Target, the anti-sigma F factor antagonist from Bacillota: MDWETRTVDGVLVVRLNGEIDLNTCDVLRSELDRLLKLYNSPHLVLNLGDVTFVDSSGLGVILGRYRQLTEENRRLAIVGLQPQVKRAFELSGLLRVIRVYASEDEAIAGVSKEVTA

Starting minibinder, 64 residues: MTFEEGIKEIYELFEKYPKIAEETIIGQMSIKDYILYAIKNGDRDLFDGLAFLFRKAIKEAEAQ

Co-folded model of the target and the binder:
Amino acid sequence: MDWETRTVDGVLVVRLNGEIDLNTCDVLRSELDRLLKLYNSPHLVLNLGDVTFVDSSGLGVILGRYRQLTEENRRLAIVGLQPQVKRAFELSGLLRVIRVYASEDEAIAGVSKEVTA
Amino acid sequence: MTFEEGIKEIYELFEKYPKIAEETIIGQMSIKDYILYAIKNGDRDLFDGLAFLFRKAIKEAEAQ
């Protein structure tokens, strides 16, 4: 599993690829925690367009970051769910919790538009 | 808060809000069953996230 990191308009964008499962989720957790501490960008966009598989352990890592950011008044958005990964998100119920966008540009705009109250 | 303290608080909330615990569905499981799964597997990230969603559901129900 590899990742790329950049900031765009004050939004931290992390692109992941490969599989997010029990074998990889500890590394993903550690890197997301490190990146969130290293960058003082208010919001996070996870691009999962090249992620081919996510299991319950991987969903836990994503949900845990969602909780952490939400408690800090920061937003998390997801981009690019492959059909099999989208199904995992649907079955887990996370699509009702975490906003998903078709592109990074849309996600960056979405997390940057503060909804007053 | 430690993992053990979080678990104790969640069990208290299950007792206090049993209907919300059993009727809030996350995917194919009640939020109660999903939290218990996270506890059984020692998955702290999953537990913390699900506990957060459970407390949010409680708060939303109380606001009605």
């Amino acid at each position: 599993m590899d990742w790329e990191t950049r900031t765009v308009d004050g939004v931290l964008v992390v692109r992941l690829n490969g599989e997010i499962d029990l074998n990889t989720c500890d590394v993903l957790r550690s890197e997301l925690d490190r990146l969130l501490k290293l960058y003082n960008s208010p919001h996070l966009v996870l691009n999962l367009g090249d992620v081919t598989f996510v299991d319950s352990s991987g969903l836990g890592v994503i949900l845990g970051r969602y909780r952490q950011l939400t408690e800090e008044n920061r937003r998390l958005a997801i981009v690019g769910l492959q059909p099999q990964v989208k199904r995992a998100f649907e079955l887990s119920g996370l699509l009702r919790v975490i906003r998903v966008y078709a592109s990074e540009d849309e996600a960056i705009a979405g997390v940057s538009k503060e909804v007053t109250a | 808060m430690t993992f053990e303290e979080g678990i104790k608080e969640i069990y208290e909330l299950f007792e206090k809000y049993p209907k919300i615990a059993e009727e809030t569905i996350i995917g194919q499981m009640s939020i109660k069953d999903y939290i218990l799964y996270a506890i059984k597997n020692g998955d702290r990230d999953l537990f913390d996230g699900l506990a957060f969603l459970f407390r949010k559901a409680i708060k939303e129900a109380e606001a009605q």

The site is mostly helical. One target stretch runs from S56 to E71, with exposed glycines, hydrophobic L63 and several arginines, and R29 lies nearby. Another runs from E90 to V97 and includes L91 and S92. The binder meets them mainly with its fourth helix, helped by its third helix and a loop. Every structure and outcome here comes from computational prediction and scoring of the interface, not from measurement.

## K56R

Binder K56, on helix 4, only grazes target Y66. What does the replacement K56R do?

It is predicted to strengthen binding, and this design becomes the current lead. The arginine hydrogen-bonds to Y66, probably because its guanidinium group reaches farther and offers more donor directions than lysine's amine.

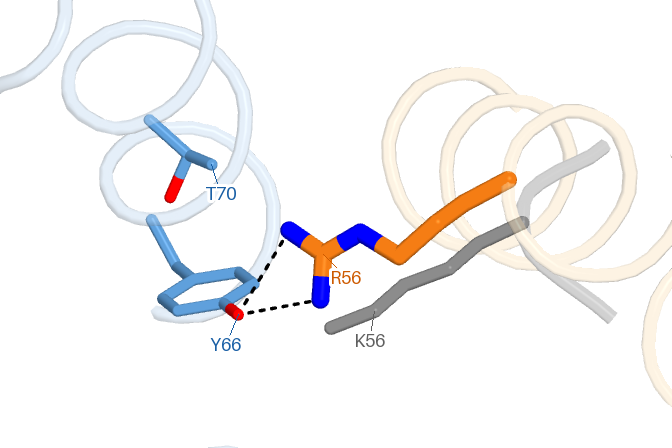
K56R beside target Y66 and T70, with the old side chain in gray, the new one in orange and target residues in blue. These views use one predicted model apiece and draw its polar contacts as dashes; the text counts only contacts that most of the models share.

## I25K

In the binder's loop, I25 makes a backbone hydrogen bond to target R96. Does the side chain matter, as tested by I25K?

Predicted affinity decreases, so the lead stands. The variant has no reliable pose, which leaves the cause uncertain, though a positive charge near an arginine could be unwelcome.

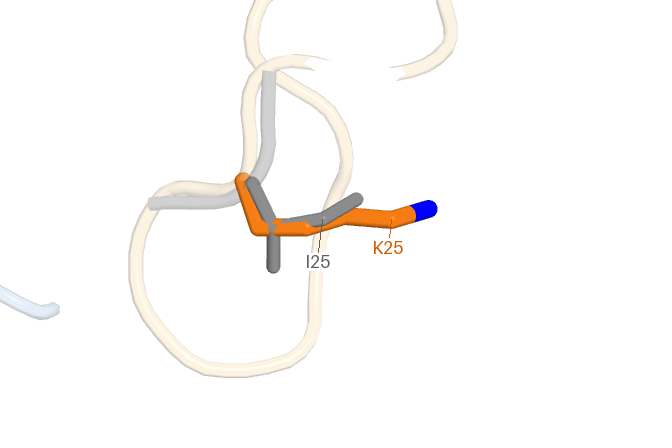
I25K laid onto the earlier design's pose, with no target residue close enough to draw.

## L50Y

Binder L50, on helix 4, rests against target L63. How does the larger, aromatic L50Y fare?

The modelled interface improves greatly, and the replacement is kept. Tyrosine holds the L63 contact and adds a hydrogen bond to the backbone of target S92, apparently tying the two stretches of the site together. Elsewhere, binder Y34 bonds to the backbone of target L91 and binder Y37 settles against target S56, while binder D45 leaves target V61.

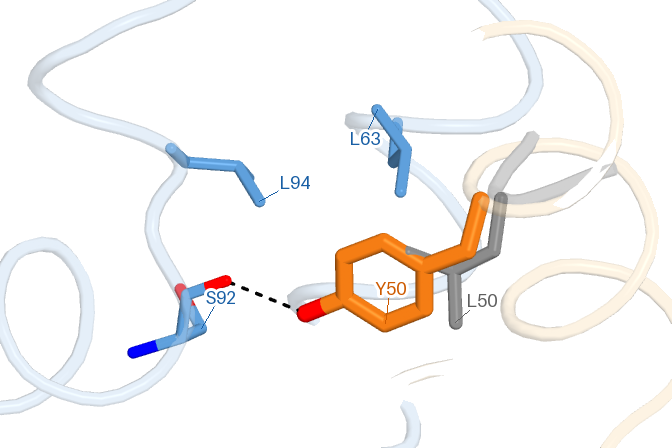
L50Y with target L63, S92 and L94.

## D45G

On helix 4, binder D45 forms salt bridges with target R29 and R65 and lies against G60. What follows when D45G removes the side chain?

The design is a far poorer predicted binder and is dropped. Glycine merely brushes G60, and contacts shift around the interface, with gains at binder I26, D43 and L46 and losses at Q28 and Y37. The missing salt bridges are the likely cause, perhaps compounded by glycine's low helix propensity.

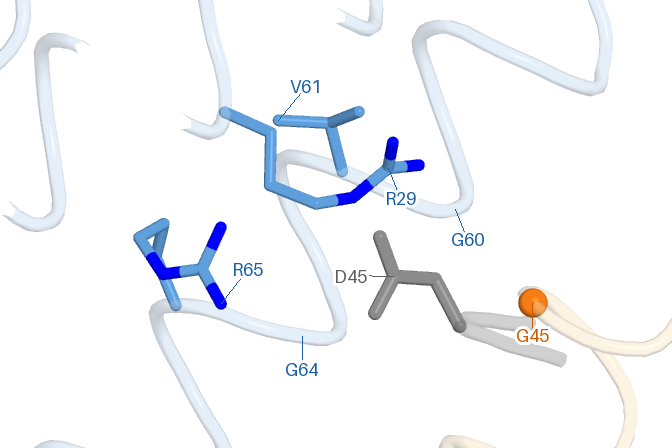
D45G with target R29, G60, V61, G64 and R65.

## Q28I

Binder Q28 sits in the loop, against target L91. Is Q28I better or worse there?

It is superior by the score and becomes the current lead. Isoleucine keeps the L91 contact, and binder I25 regains its backbone hydrogen bond to target R96. A nonpolar side chain plausibly suits the leucine better than an amide does.

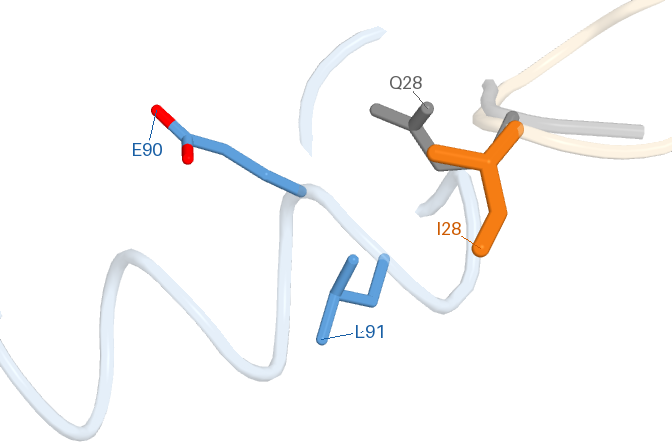
Q28I with target E90 and L91.

## I26T

In the same loop, binder I26 covers target G93. What happens with the smaller, more polar I26T?

Binding is predicted to weaken, and isoleucine stays. Threonine only skims target E90, G93 and R96. Binder I28 also loses its hold on target L91, although binder Y50 picks up target L94. The loop seems to need hydrophobic bulk to sit snugly.

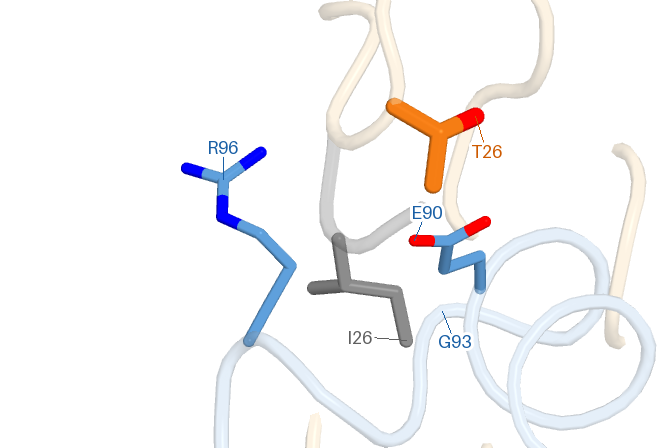
I26T with target E90, G93 and R96, the old binder laid onto the new pose.

## G49Q

Binder G49, on helix 4, makes only faint contact with target L63 and R67. What comes of adding a side chain with G49Q?

The design is far inferior by the score and is set aside. No trustworthy pose emerges, so any explanation is tentative. The helices may approach too closely here to admit glutamine.

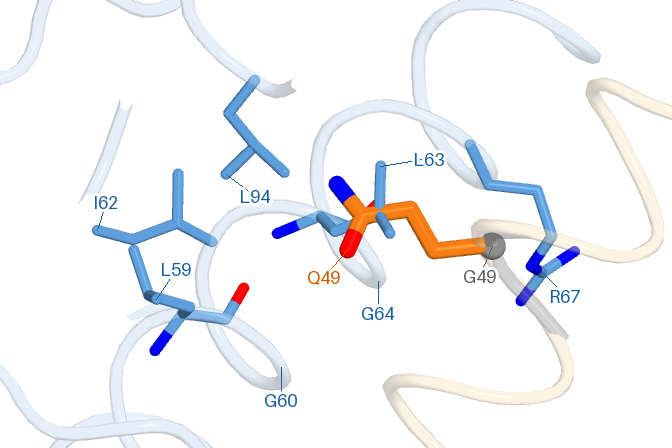
G49Q laid onto the earlier design's pose, with nearby target residues including G60, L63, G64 and R67.

## D45Y

In the current lead, binder D45 pairs with target R29 and R65 and lies over G60 and G64. How does an aromatic ring, D45Y, compare?

Predicted affinity decreases sharply, so aspartate remains. Tyrosine leans on R29 but cannot form salt bridges. Binder Y37 loses target S56, and binder I25 loses its bond to target R96. Ring packing appears to be a poor substitute for charge pairing.

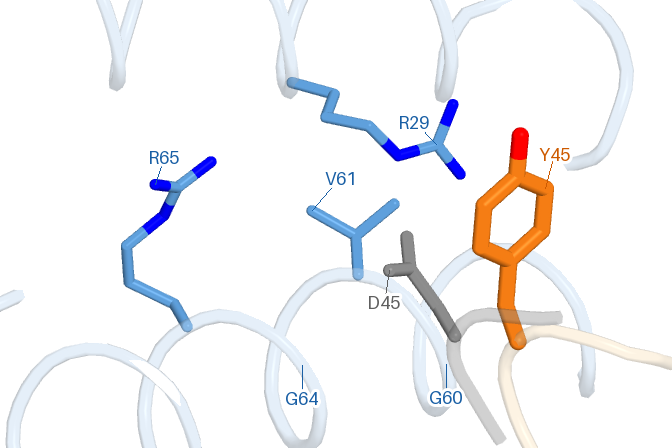
D45Y with target R29, G60, V61, G64 and R65.

## F52V

Binder F52, on helix 4, spreads across target R67, T70 and E71. What is the effect of F52V?

The modelled interface deteriorates badly, and the lead is unchanged. The variant cannot be placed with confidence, but short, branched valine probably cannot cover the surface that the ring does.

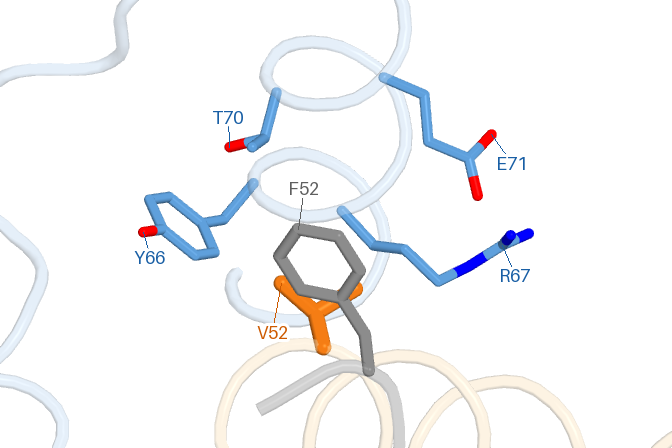
F52V with target Y66, R67, T70 and E71.

## Y50T

Binder Y50 touches target L63 and hydrogen-bonds to the S92 backbone. How does Y50T, which also carries a hydroxyl, perform?

It is a much poorer predicted binder and is discarded. Threonine hardly reaches L63 and loses the S92 bond, and new contacts at binder I28 and D45 do not compensate. Taken with the earlier leucine, this suggests that the position needs both bulk and a hydroxyl held far from the backbone.

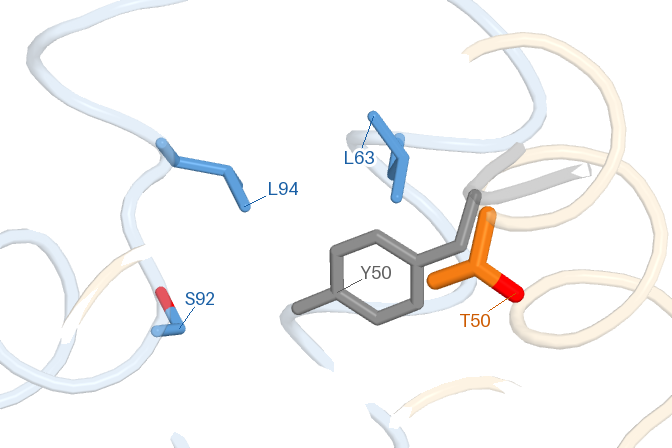
Y50T with target L63, S92 and L94.

## Y34S

From helix 3, binder Y34 hydrogen-bonds to the backbone of target L91 and rests on S92. What does Y34S change?

Predicted affinity is essentially unchanged, and the lead keeps tyrosine. Serine makes no lasting target contact, but binder I26 now meets target R96, and binder I28 forms a backbone hydrogen bond with target L91. The loop may be making up the loss.

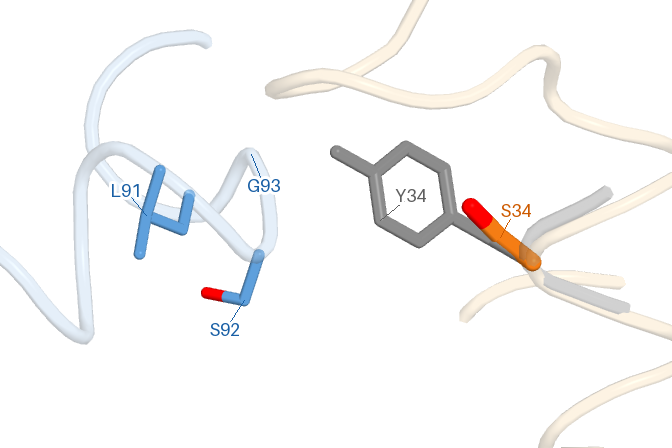
Y34S with target L91, S92 and G93.

## D45L

Binder D45 lies on target G60 and G64 while pairing with R29 and R65. What about D45L, similar in shape but uncharged?

This replacement is predicted to weaken binding severely and is not kept. Leucine retains only G60, while binder Y37 loses target S56 and binder D48 loses target R67. Glycine, tyrosine and leucine differ widely in size, so their shared lack of negative charge is the simplest explanation.

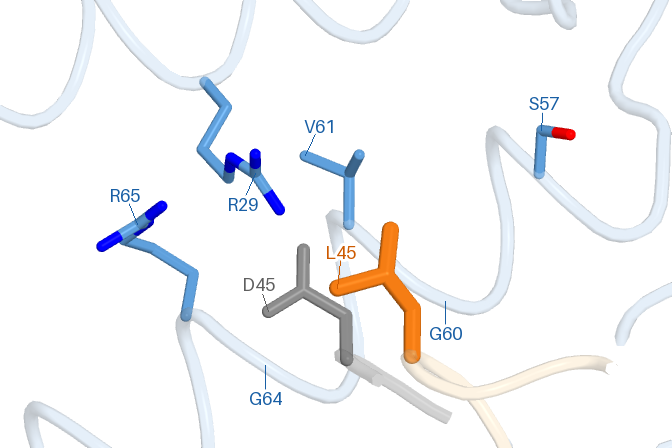
D45L among target residues including R29, G60, G64 and R65.

## D48E

Binder D48, on helix 4, lies alongside target R67. Does lengthening the acid with D48E make a difference?

The designs are about level by the score, so aspartate stays. Glutamate keeps the contact and adds a salt bridge with R67. The cost of ordering a longer side chain and shedding its water may cancel that gain.

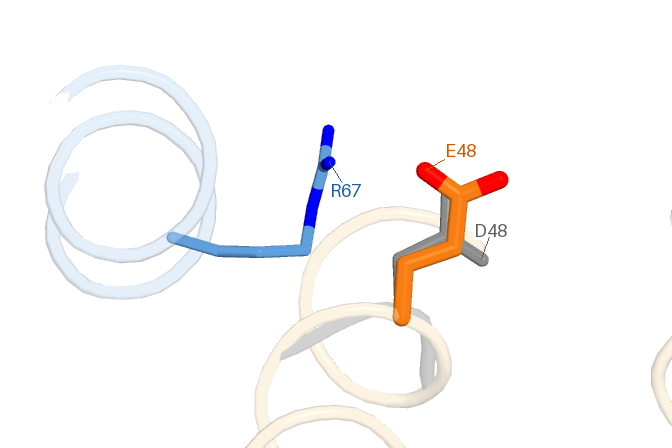
D48E with target R67.

## D43R

Binder D43, in the loop before helix 4, lightly touches target S56 and S57. How does the charge reversal D43R turn out?

The modelled interface deteriorates markedly, and the lead stands. Arginine hydrogen-bonds to the side chain and backbone of target S56, but binder Y37 loses that serine and binder D45 loses its salt bridge with target R29. The new bonds seem to displace more valuable ones.

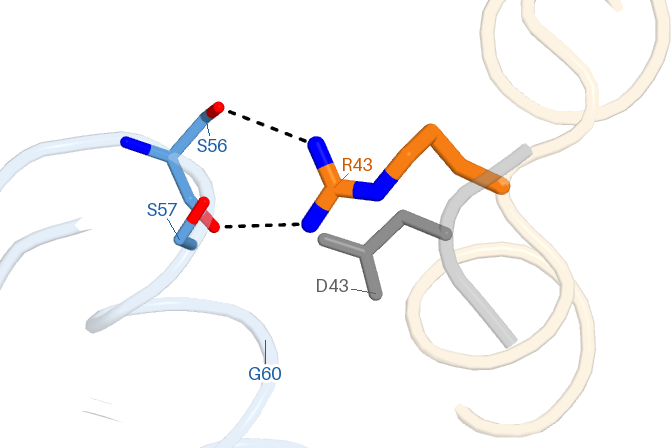
D43R with target S56, S57 and G60.

## E22K

Binder E22, on helix 2, has no consistent contact with the target. What does reversing its charge with E22K do?

Predicted binding holds steady, and the replacement is not adopted. Lysine also stays clear of the target, which probably explains why the charge matters so little.

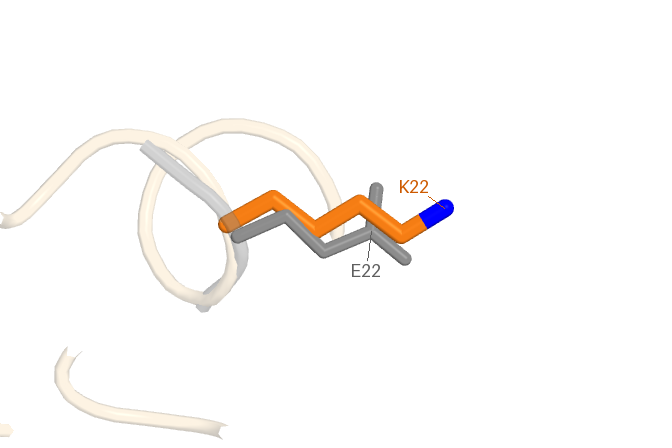
E22K, with no target residue close enough to draw.

## F52L

The ring of binder F52 lies over target R67, T70 and E71. How does leucine, longer than valine, do in F52L?

Predicted affinity decreases steeply, so phenylalanine remains. Again the pose is too uncertain to read contacts from. The two aliphatic replacements together suggest that this patch wants a broad, flat ring, beyond hydrophobicity alone.

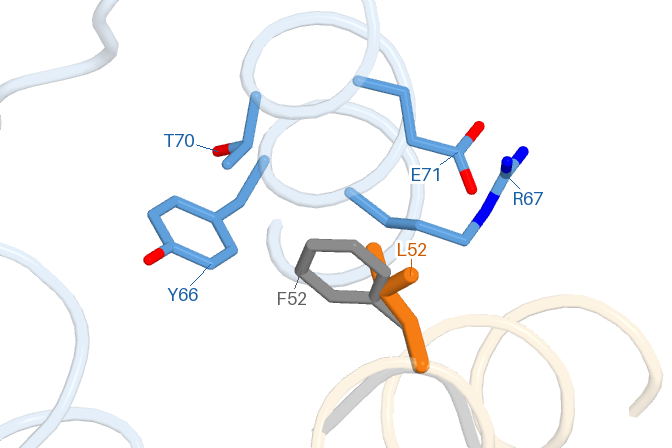
F52L laid onto the earlier design's pose, with target Y66, R67, T70 and E71.

## R56F

Binder R56 hydrogen-bonds to target Y66. What results from offering that tyrosine an aromatic neighbor with R56F?

The design is far inferior by the score, and arginine is retained. Phenylalanine finds no stable target contact and cannot donate a hydrogen bond. Since lysine also trailed arginine, a donor able to reach Y66 appears to be what counts.

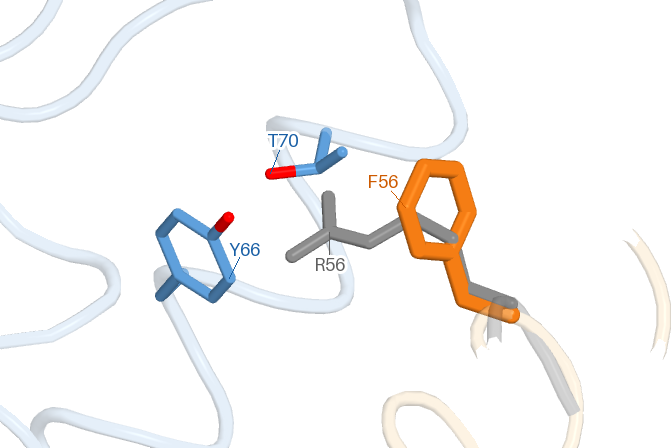
R56F with target Y66 and T70.

## What the predictions favor

The best design carries K56R, L50Y and Q28I. It is a far better predicted binder than the start, with a confidently modelled interface.

Its sequence: MTFEEGIKEIYELFEKYPKIAEETIIGIMSIKDYILYAIKNGDRDLFDGYAFLFRRAIKEAEAQ

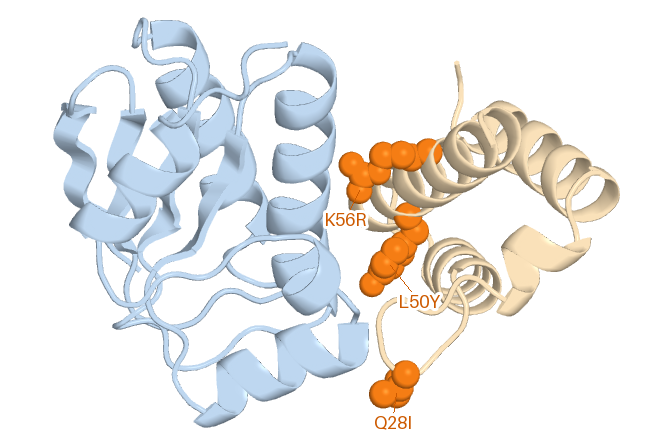
The final complex, with the target in pale blue, the binder in pale orange and side chains that differ from the start as orange spheres.

Binder helix 4 carries most of the interface. The predictions favor aspartate at 45 between target R29 and R65, and tyrosine at 50 spanning target L63 and the S92 backbone. They also favor phenylalanine at 52 across target R67, T70 and E71, and arginine at 56 reaching target Y66. Binder Y37, L46 and L53 add contacts but were not varied.

In the binder's loop, isoleucines at 25, 26 and 28 are preferred along the target stretch from L91 to R96. Positions 22, 34 and 48 tolerate the replacements tried, so making or losing a contact need not change predicted affinity.

The changes to avoid are removing the charge at binder position 45, shrinking 50 or 52, replacing the donor at 56 with a nonpolar ring, and putting threonine at 26. Glutamine in place of G49, lysine at 25 and arginine at 43 are also disfavored.